The binder covers a surface of small ribosomal subunit protein uS8 that takes in the end of a helix, several strands and the loops beside them. One loop offers methionine and asparagine side chains, while charged groups lie around the helix and strands. The binder, a 92-residue miniprotein, meets this surface with its second and third helices and the loop that joins them.

Target sequence: MHSDPIADMLTRIRNAGKARLNYVNIKKSKICMGVAKVLQNEGYVTGFETVDDGTGQGLIRIELKYTLDGMPAITEIKRVSKTGRRLYCSVDKLPYVMNGMGIAIVTTNKGVMTDGQCRKDKVSGEILCTVC

Starting binder sequence: MIEKIYEEYKEIFEERREKMKKLGNAEALKQVDRIEERMKNAYSAMKSGKSATGSSGEDLTDSEFRRFYKRKLAIVEAIVEKAEEEKRRRRR

Backbone model:
């Protein structure tokens, strides 16, 4: 049993990017679906879909994005804090990633969203990861 | 200095947006718009000197801003090229 599905997701994305793969498969869960949606909306991935793998849980297939020179669109993607500690942040303490060039992905009671959306909606939550 | 980089960036993005509108790829255009929004916000933060250091206290140098800006442009260019190639393949 995995203890941190977000950490697993991010590791798979990083490894697929290093290998210059077009797609990466992620175990389906509501929180991983939310992260994938934010990545798509913010232009870090081309898109994603669900795939039935016969297990009942299913997979998220993410289409990765690269420059013409073959560099991944995701420069860095990091899991925030340790998996055994939840990092809850009030909206006024959410970090800016690279002065706003990047994003923090936050899970809230209203869904998974960016730090920017959290500030607009005045919603606090748990920081899952950062992306630049 | 960063103003000149930003103005050059704006011109390139406007050209790319026009190409995307002609290609009719709404999802790709939306992604380009999101990238532009983040770059505009980061520029404004650096120019004002206010919320630019709201987390770690790290300031972007002009050269770091240049590097991030060029990386984001390279991604936008790849989005445009993919959309153009897909349209060429579908023409008769």
């Amino acid at each position: 049993m995995h203890s941190d599905p977000i950490a697993d997701m991010l590791t798979r994305i990083r490894n697929a990017g290093k290998a210059r793969l077009n797609y990466v498969n992620i175990k389906k869960s509501k929180i991983c679906m939310g992260v994938a949606k934010v990545l798509q909306n913010e232009g870090y991935v081309t898109g994603f879909e669900t795939v039935d793998d016969g297990t009942g849980q299913g997979l998220i297939r993410i289409e990765l994005k690269y420059t013409l020179d073959g560099m991944p669109a995701i420069t860095e993607i990091k899991r925030v804090s340790k998996t055994g500690r939840r990092l809850y942040c009030s909206v006024d303490k959410l970090p800016y990633v690279m002065n706003g060039m990047g994003i923090a992905i936050v899970t809230t009671n209203k869904g998974v969203m960016t730090d920017g959306q959290c500030r607009k909606d005045k919603v606090s939550g748990e920081i899952l990861c950062t992306v630049c | 200095m960063i103003e000149k980089i930003y103005e050059e960036y704006k011109e390139i993005f406007e050209e790319r947006r026009e190409k995307m509108k002609k290609l009719g790829n709404a999802e790709a255009l939306k992604q380009v718009d999101r990238i532009e929004e983040r770059m505009k916000n980061a520029y404004s933060a650096m120019k004002s000197g206010k919320s630019a250091t709201g987390s770690s206290g790290e300031d972007l140098t002009d050269s770091e801003f240049r590097r991030f800006y060029k990386r984001k442009l390279a991604i936008v260019e790849a989005i445009v090229e993919k959309a153009e190639e897909e349209k060429r393949r579908r023409r008769r």

All structures and outcomes here come from computed predictions, and no affinity has been measured. Every change is made in the binder, and each trial is compared with the working design, the best found up to that point.

The first trial, A45I+M46L in helix 2, is predicted to strengthen binding. Both original residues only graze target N99. I45 now rests against target Y96 and N99, and L46 also settles against N99. The binder's loop gains hydrogen bonds to the same asparagine, through D59 and the backbone of L60. Branched nonpolar side chains plausibly fill the space around this target loop better, although their separate contributions are unknown. Both changes enter the working design.

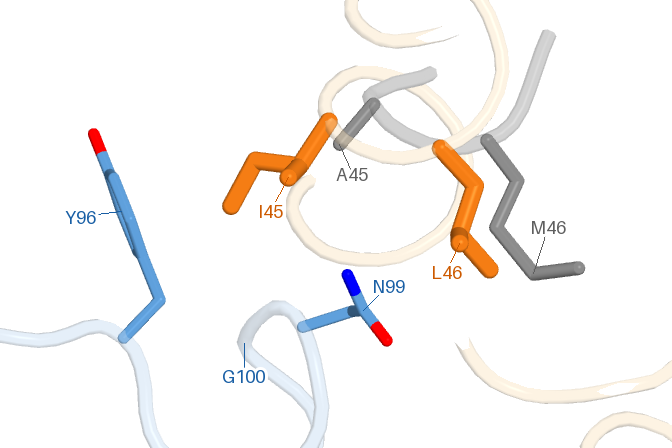
A45I+M46L beside target Y96, N99 and G100, with old side chains gray, new ones orange and target residues blue. Throughout, dashed lines are the polar contacts of just the one model drawn; only those that persist from model to model count as bonds in the text.

With R38A+L60M, in helix 2 and the loop, computed binding goes down sharply. R38 forms a salt bridge with target E42, lies against Y44 and hydrogen-bonds to the backbone of E42 and M101. Alanine keeps none of this. M60 merely brushes target M98, giving up leucine's contacts with N99, and binder Q31 loses its bonds to the target backbone. Either change could be responsible, and neither is kept.

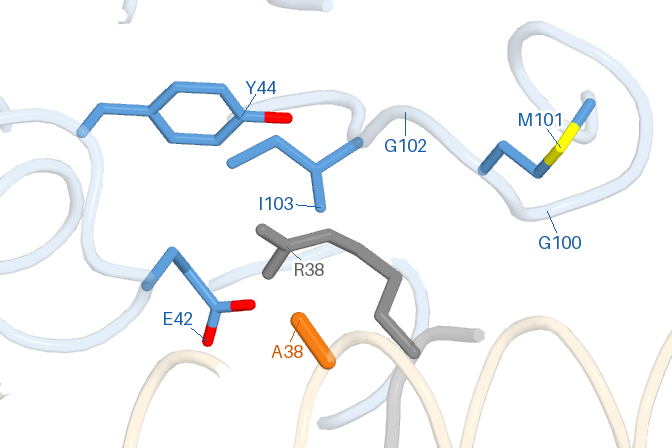
R38A with target E42, Y44 and G100 to I103.

Next comes D59S+A74Y, in the loop and helix 3, and the modelled interface deteriorates greatly. The shorter serine loses the hydrogen bond from D59 to target N99, and the neighboring bond from the L60 backbone goes too. Y74 retains alanine's contact with target T67 and also reaches D69. The loop may have lost an anchor, or the bulky ring may hold helix 3 out of position.

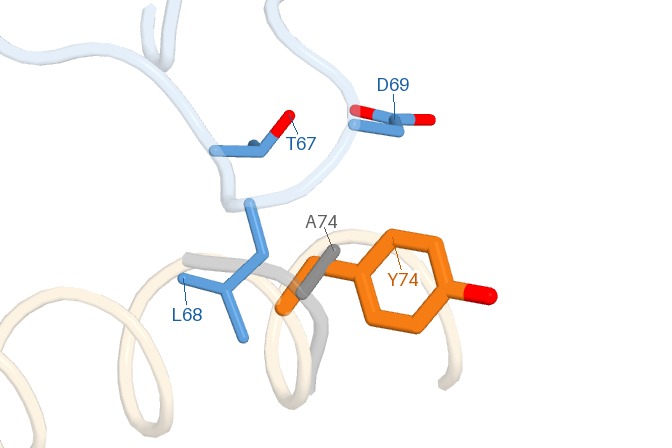
A74Y with target T67, L68 and D69.

The pair I35P+A78K, in helices 2 and 3, is predicted to bind much worse. I35 makes only glancing contact with target E42, and proline makes no lasting contact. K78 touches target T67 and L68 just as alanine does. These small differences hardly explain the result. However, proline lacks the backbone NH that a helix needs, and a distortion could account for nearby binder Q31 losing its bonds to the target backbone.

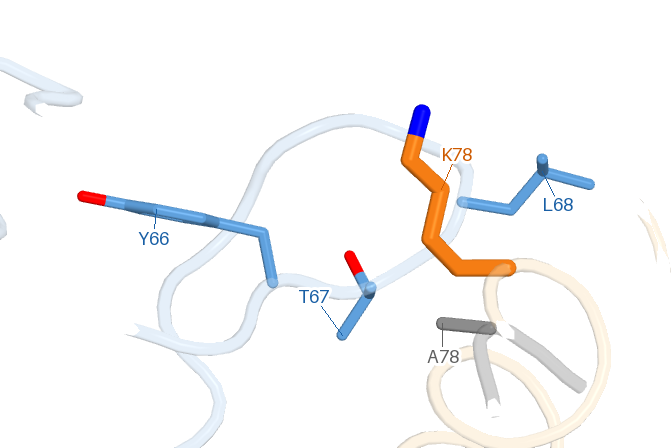
A78K with target Y66, T67 and L68.

R38Y+L46R, both in helix 2, is far inferior by the score. Tyrosine still hydrogen-bonds to target E42 and touches I103, but it cannot form a salt bridge, and the bond to the M101 backbone disappears. R46 only skims target N99, where leucine fits closely. Binder Q31 again loses its backbone partners. A neutral ring seems a poor substitute for arginine's charged tip, though the change at 46 may share the blame.

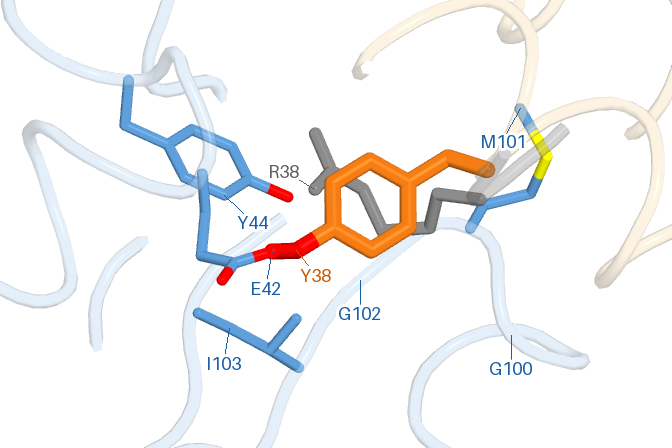
R38Y with target E42, Y44 and G100 to I103.

D59N+E81L, in the loop and helix 3, leaves computed binding about the same. N59 preserves the hydrogen bond to target N99, and L81 lies against target L68 as glutamate does. Binder K72 loses a hydrogen bond to target Y44, with little apparent cost. Neither changed position seems to need its negative charge. The working design stays as it is.

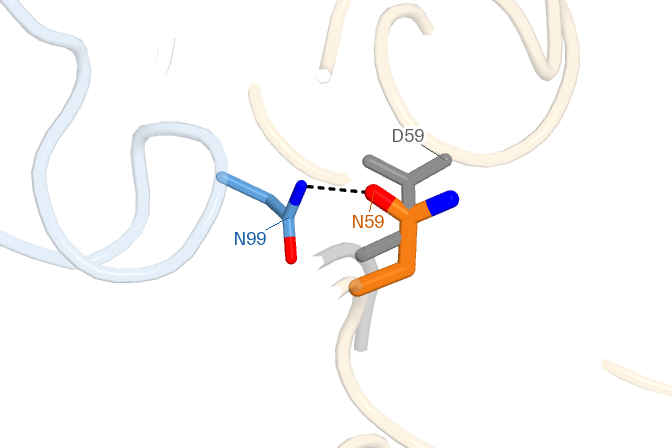
D59N with target N99.

In the following trial, E37S+A42L in helix 2 is predicted to weaken binding severely. The complex cannot be modelled reliably, so the new contacts are unknown. In the working design, E37 forms a salt bridge with target K120, and A42 sits against target G100 and M101. Alanine permits a close approach to that loop, and leucine may be too large, but the removal of the charge pair could also matter.

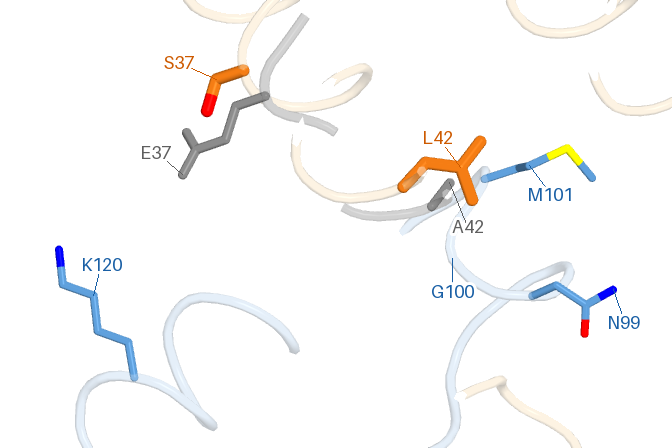
E37S+A42L with target N99, G100, M101 and K120.

The modelled interface deteriorates markedly with R38I+L60I, in helix 2 and the loop. I38 touches target E42 but has no polar group to form arginine's salt bridge or hydrogen bonds. I60 moves from target M98 and N99 to M101, losing its backbone bond. Once more, binder Q31 lets go of the target backbone. This happens with alanine, tyrosine and isoleucine at 38, suggesting that arginine helps seat the whole helix, although each comes with a second change.

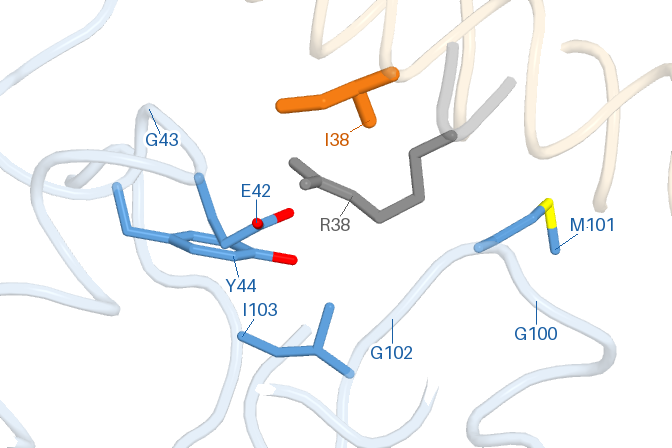
R38I with target E42 to Y44 and G100 to I103.

For R34A+L60E, also in helix 2 and the loop, computed binding goes down. A34 still touches target E42 but gives up the salt bridge. E60 has no lasting target contact, and binder D59 and F68 lose their respective contacts with target N99 and M98. A carboxylate is poorly suited to lying against methionine, so these losses may spread from position 60. This trial cannot separate that effect from the missing arginine.

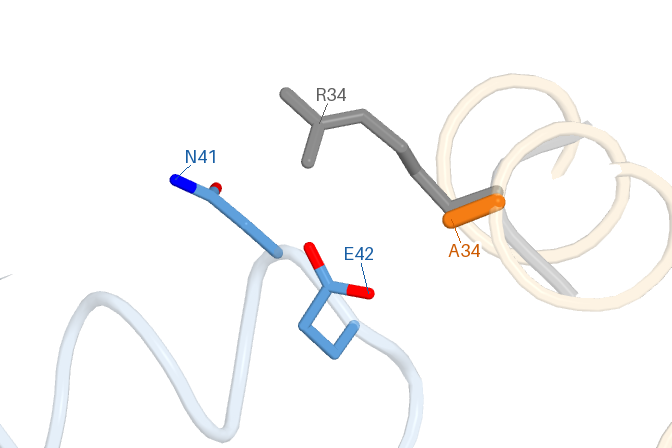
R34A with target N41 and E42.

Q31N+E81G, in helices 2 and 3, is predicted to bind far worse, and no dependable arrangement of the complex emerges. In the working design, Q31 lies over target G43 and hydrogen-bonds to K65 and the backbone of Q40 and V45. Asparagine has the same amide on a side chain one carbon shorter, perhaps too short to span these partners. Glycine removes the side chain that meets target L68 and may also loosen helix 3.

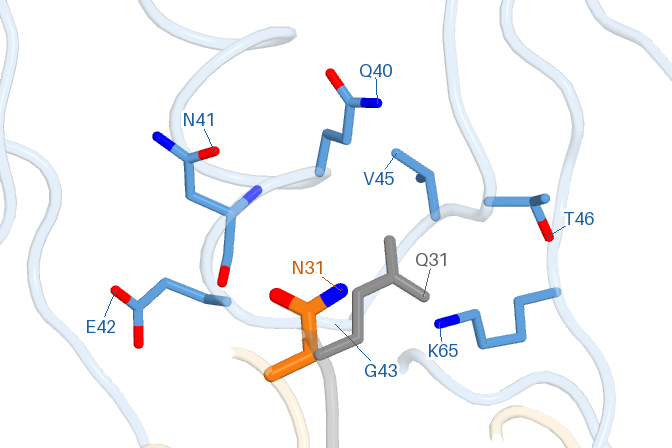
Q31N with target Q40 to T46 and K65.

S56Y+I75V, in the loop and helix 3, is superior by the score. S56 has no steady partner, whereas tyrosine reaches target V80, P95 and T130. The smaller V75 maintains the contact with target A73, while binder L60 loses some contact with target N99. The ring's coverage of a new, largely nonpolar patch is the likelier cause, though valine is not tested alone. Both changes are carried forward.

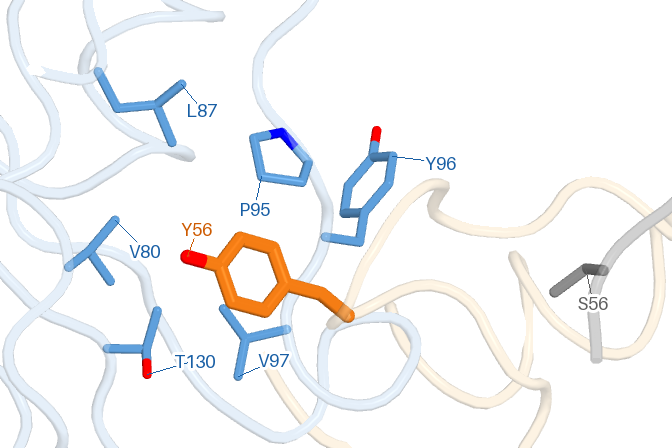
S56Y with target V80, L87, P95 to V97 and T130, the old binder superimposed on the new pose.

N41E+K82N, in helices 2 and 3, is predicted to weaken binding. Binder position 41 stays at the fringe: asparagine grazes target N99, and glutamate adds only faint contact with Y96 and R119. K82 lies against target T46 and forms a salt bridge with E63, and the short, neutral asparagine does neither. That is the clearest loss at the interface.

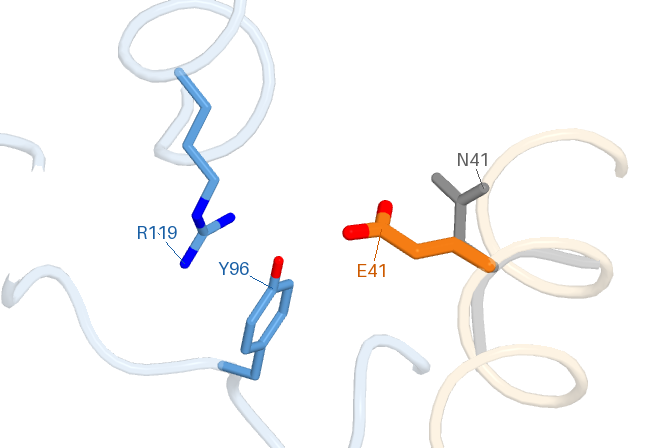
N41E with target Y96 and R119.

With R34A+K82N, in the same two helices, the design is again inferior by the score. A34 loses the salt bridge to target E42, though it also removes a positive charge close to target K120. N82 again finds no partner, and new hydrogen bonds from binder E27 and Y56 do not compensate. The recurrence of K82N points toward the lysine being useful, without isolating it.

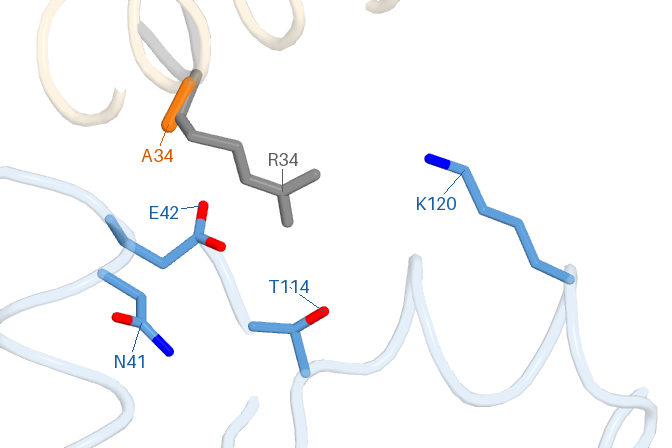
R34A with target N41, E42, T114 and K120.

On making A28F+R71F, in helices 2 and 3, the modelled interface improves. A28 makes no lasting contact, but phenylalanine reaches target T46. F71 trades arginine's hydrogen bond to the backbone of target P72 for contact with T67, A73 and T75. Binder Q31 also gains a bond to the backbone of target T46. The methyl groups of threonine and alanine offer a plausible seat for aromatic rings. The two changes join the working design, with the credit undivided.

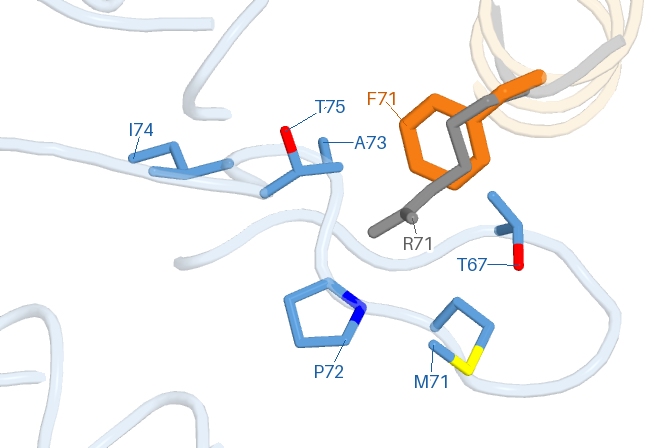
R71F with target T67 and M71 to T75.

F28W+Q31E, both in helix 2, sends computed binding down steeply, and the binder cannot be placed with confidence. Q31 has been bonding to target K65 and the backbone of Q40 and T46. Glutamate matches its length but cannot donate hydrogen bonds to backbone carbonyls, which may undo that network. Tryptophan may also be too large for phenylalanine's place beside target T46. Neither change is retained.

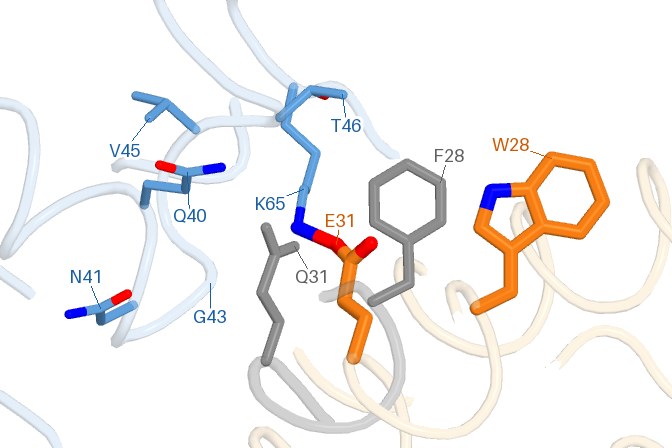
F28W+Q31E with target Q40, N41, G43, V45, T46 and K65.

R34A+E81R, in helices 2 and 3, makes little difference to predicted binding. A34 keeps touching target E42 without the salt bridge, and R81 meets target L68 as glutamate does. Unless the changes offset each other, R34 is dispensable here, which suggests that the earlier losses with R34A owe more to L60E and K82N. The working design is unchanged.

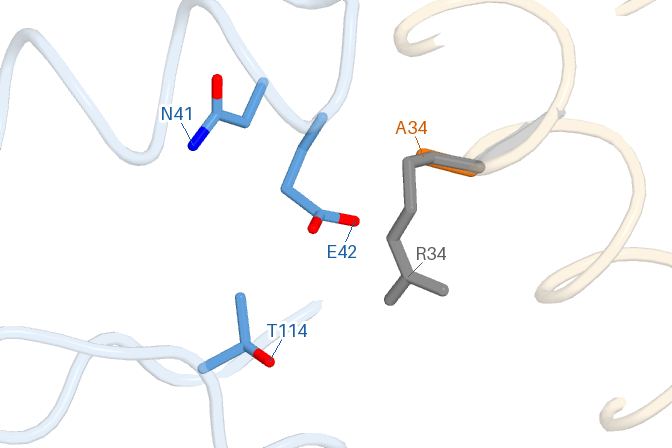
R34A with target N41, E42 and T114.

The best design overall therefore carries A28F+A45I+M46L+S56Y+R71F+I75V. It is predicted to bind far better than the starting design, and its interface is modelled with confidence.

Final binder sequence: MIEKIYEEYKEIFEERREKMKKLGNAEFLKQVDRIEERMKNAYSILKSGKSATGSYGEDLTDSEFRRFYKFKLAVVEAIVEKAEEEKRRRRR

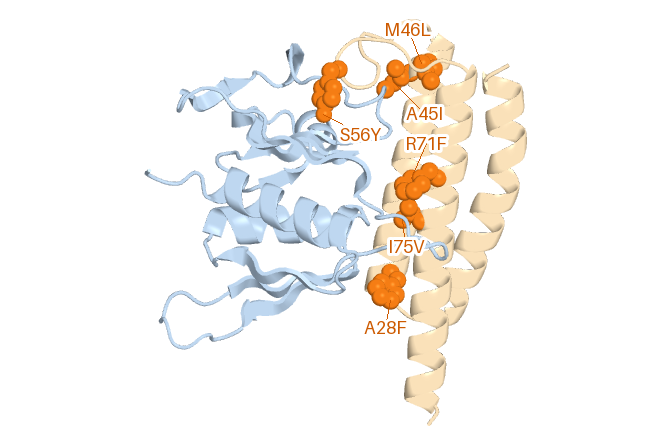
The final complex, with the target pale blue, the binder pale orange and side chains that differ from the start as orange spheres.

Although every change is tested in a pair, the predictions favor a consistent pattern. The polar anchors are glutamine at binder position 31, reaching the target backbone and K65, and arginine at 38, engaging target E42 and the M101 backbone. Lysine at 82 supports them by pairing with target E63. The target loop from Y96 to M101 suits branched nonpolar residues at binder positions 45 and 46, leucine at 60, a small residue at 42 and aspartate or asparagine at 59. Aromatic rings at 28, 56 and 71 extend coverage to target T46, T130 and the patch around A73, where valine suffices at binder position 75.

Binder positions 34 and 81 appear more tolerant, with 81 accepting leucine or arginine. The predictions argue against replacing the polar anchors, even with close relatives, and against putting proline inside helix 2. They also suggest caution with charge at 46 or 60 and with extra bulk at 42, 74 or 78, where alanine already reaches the target.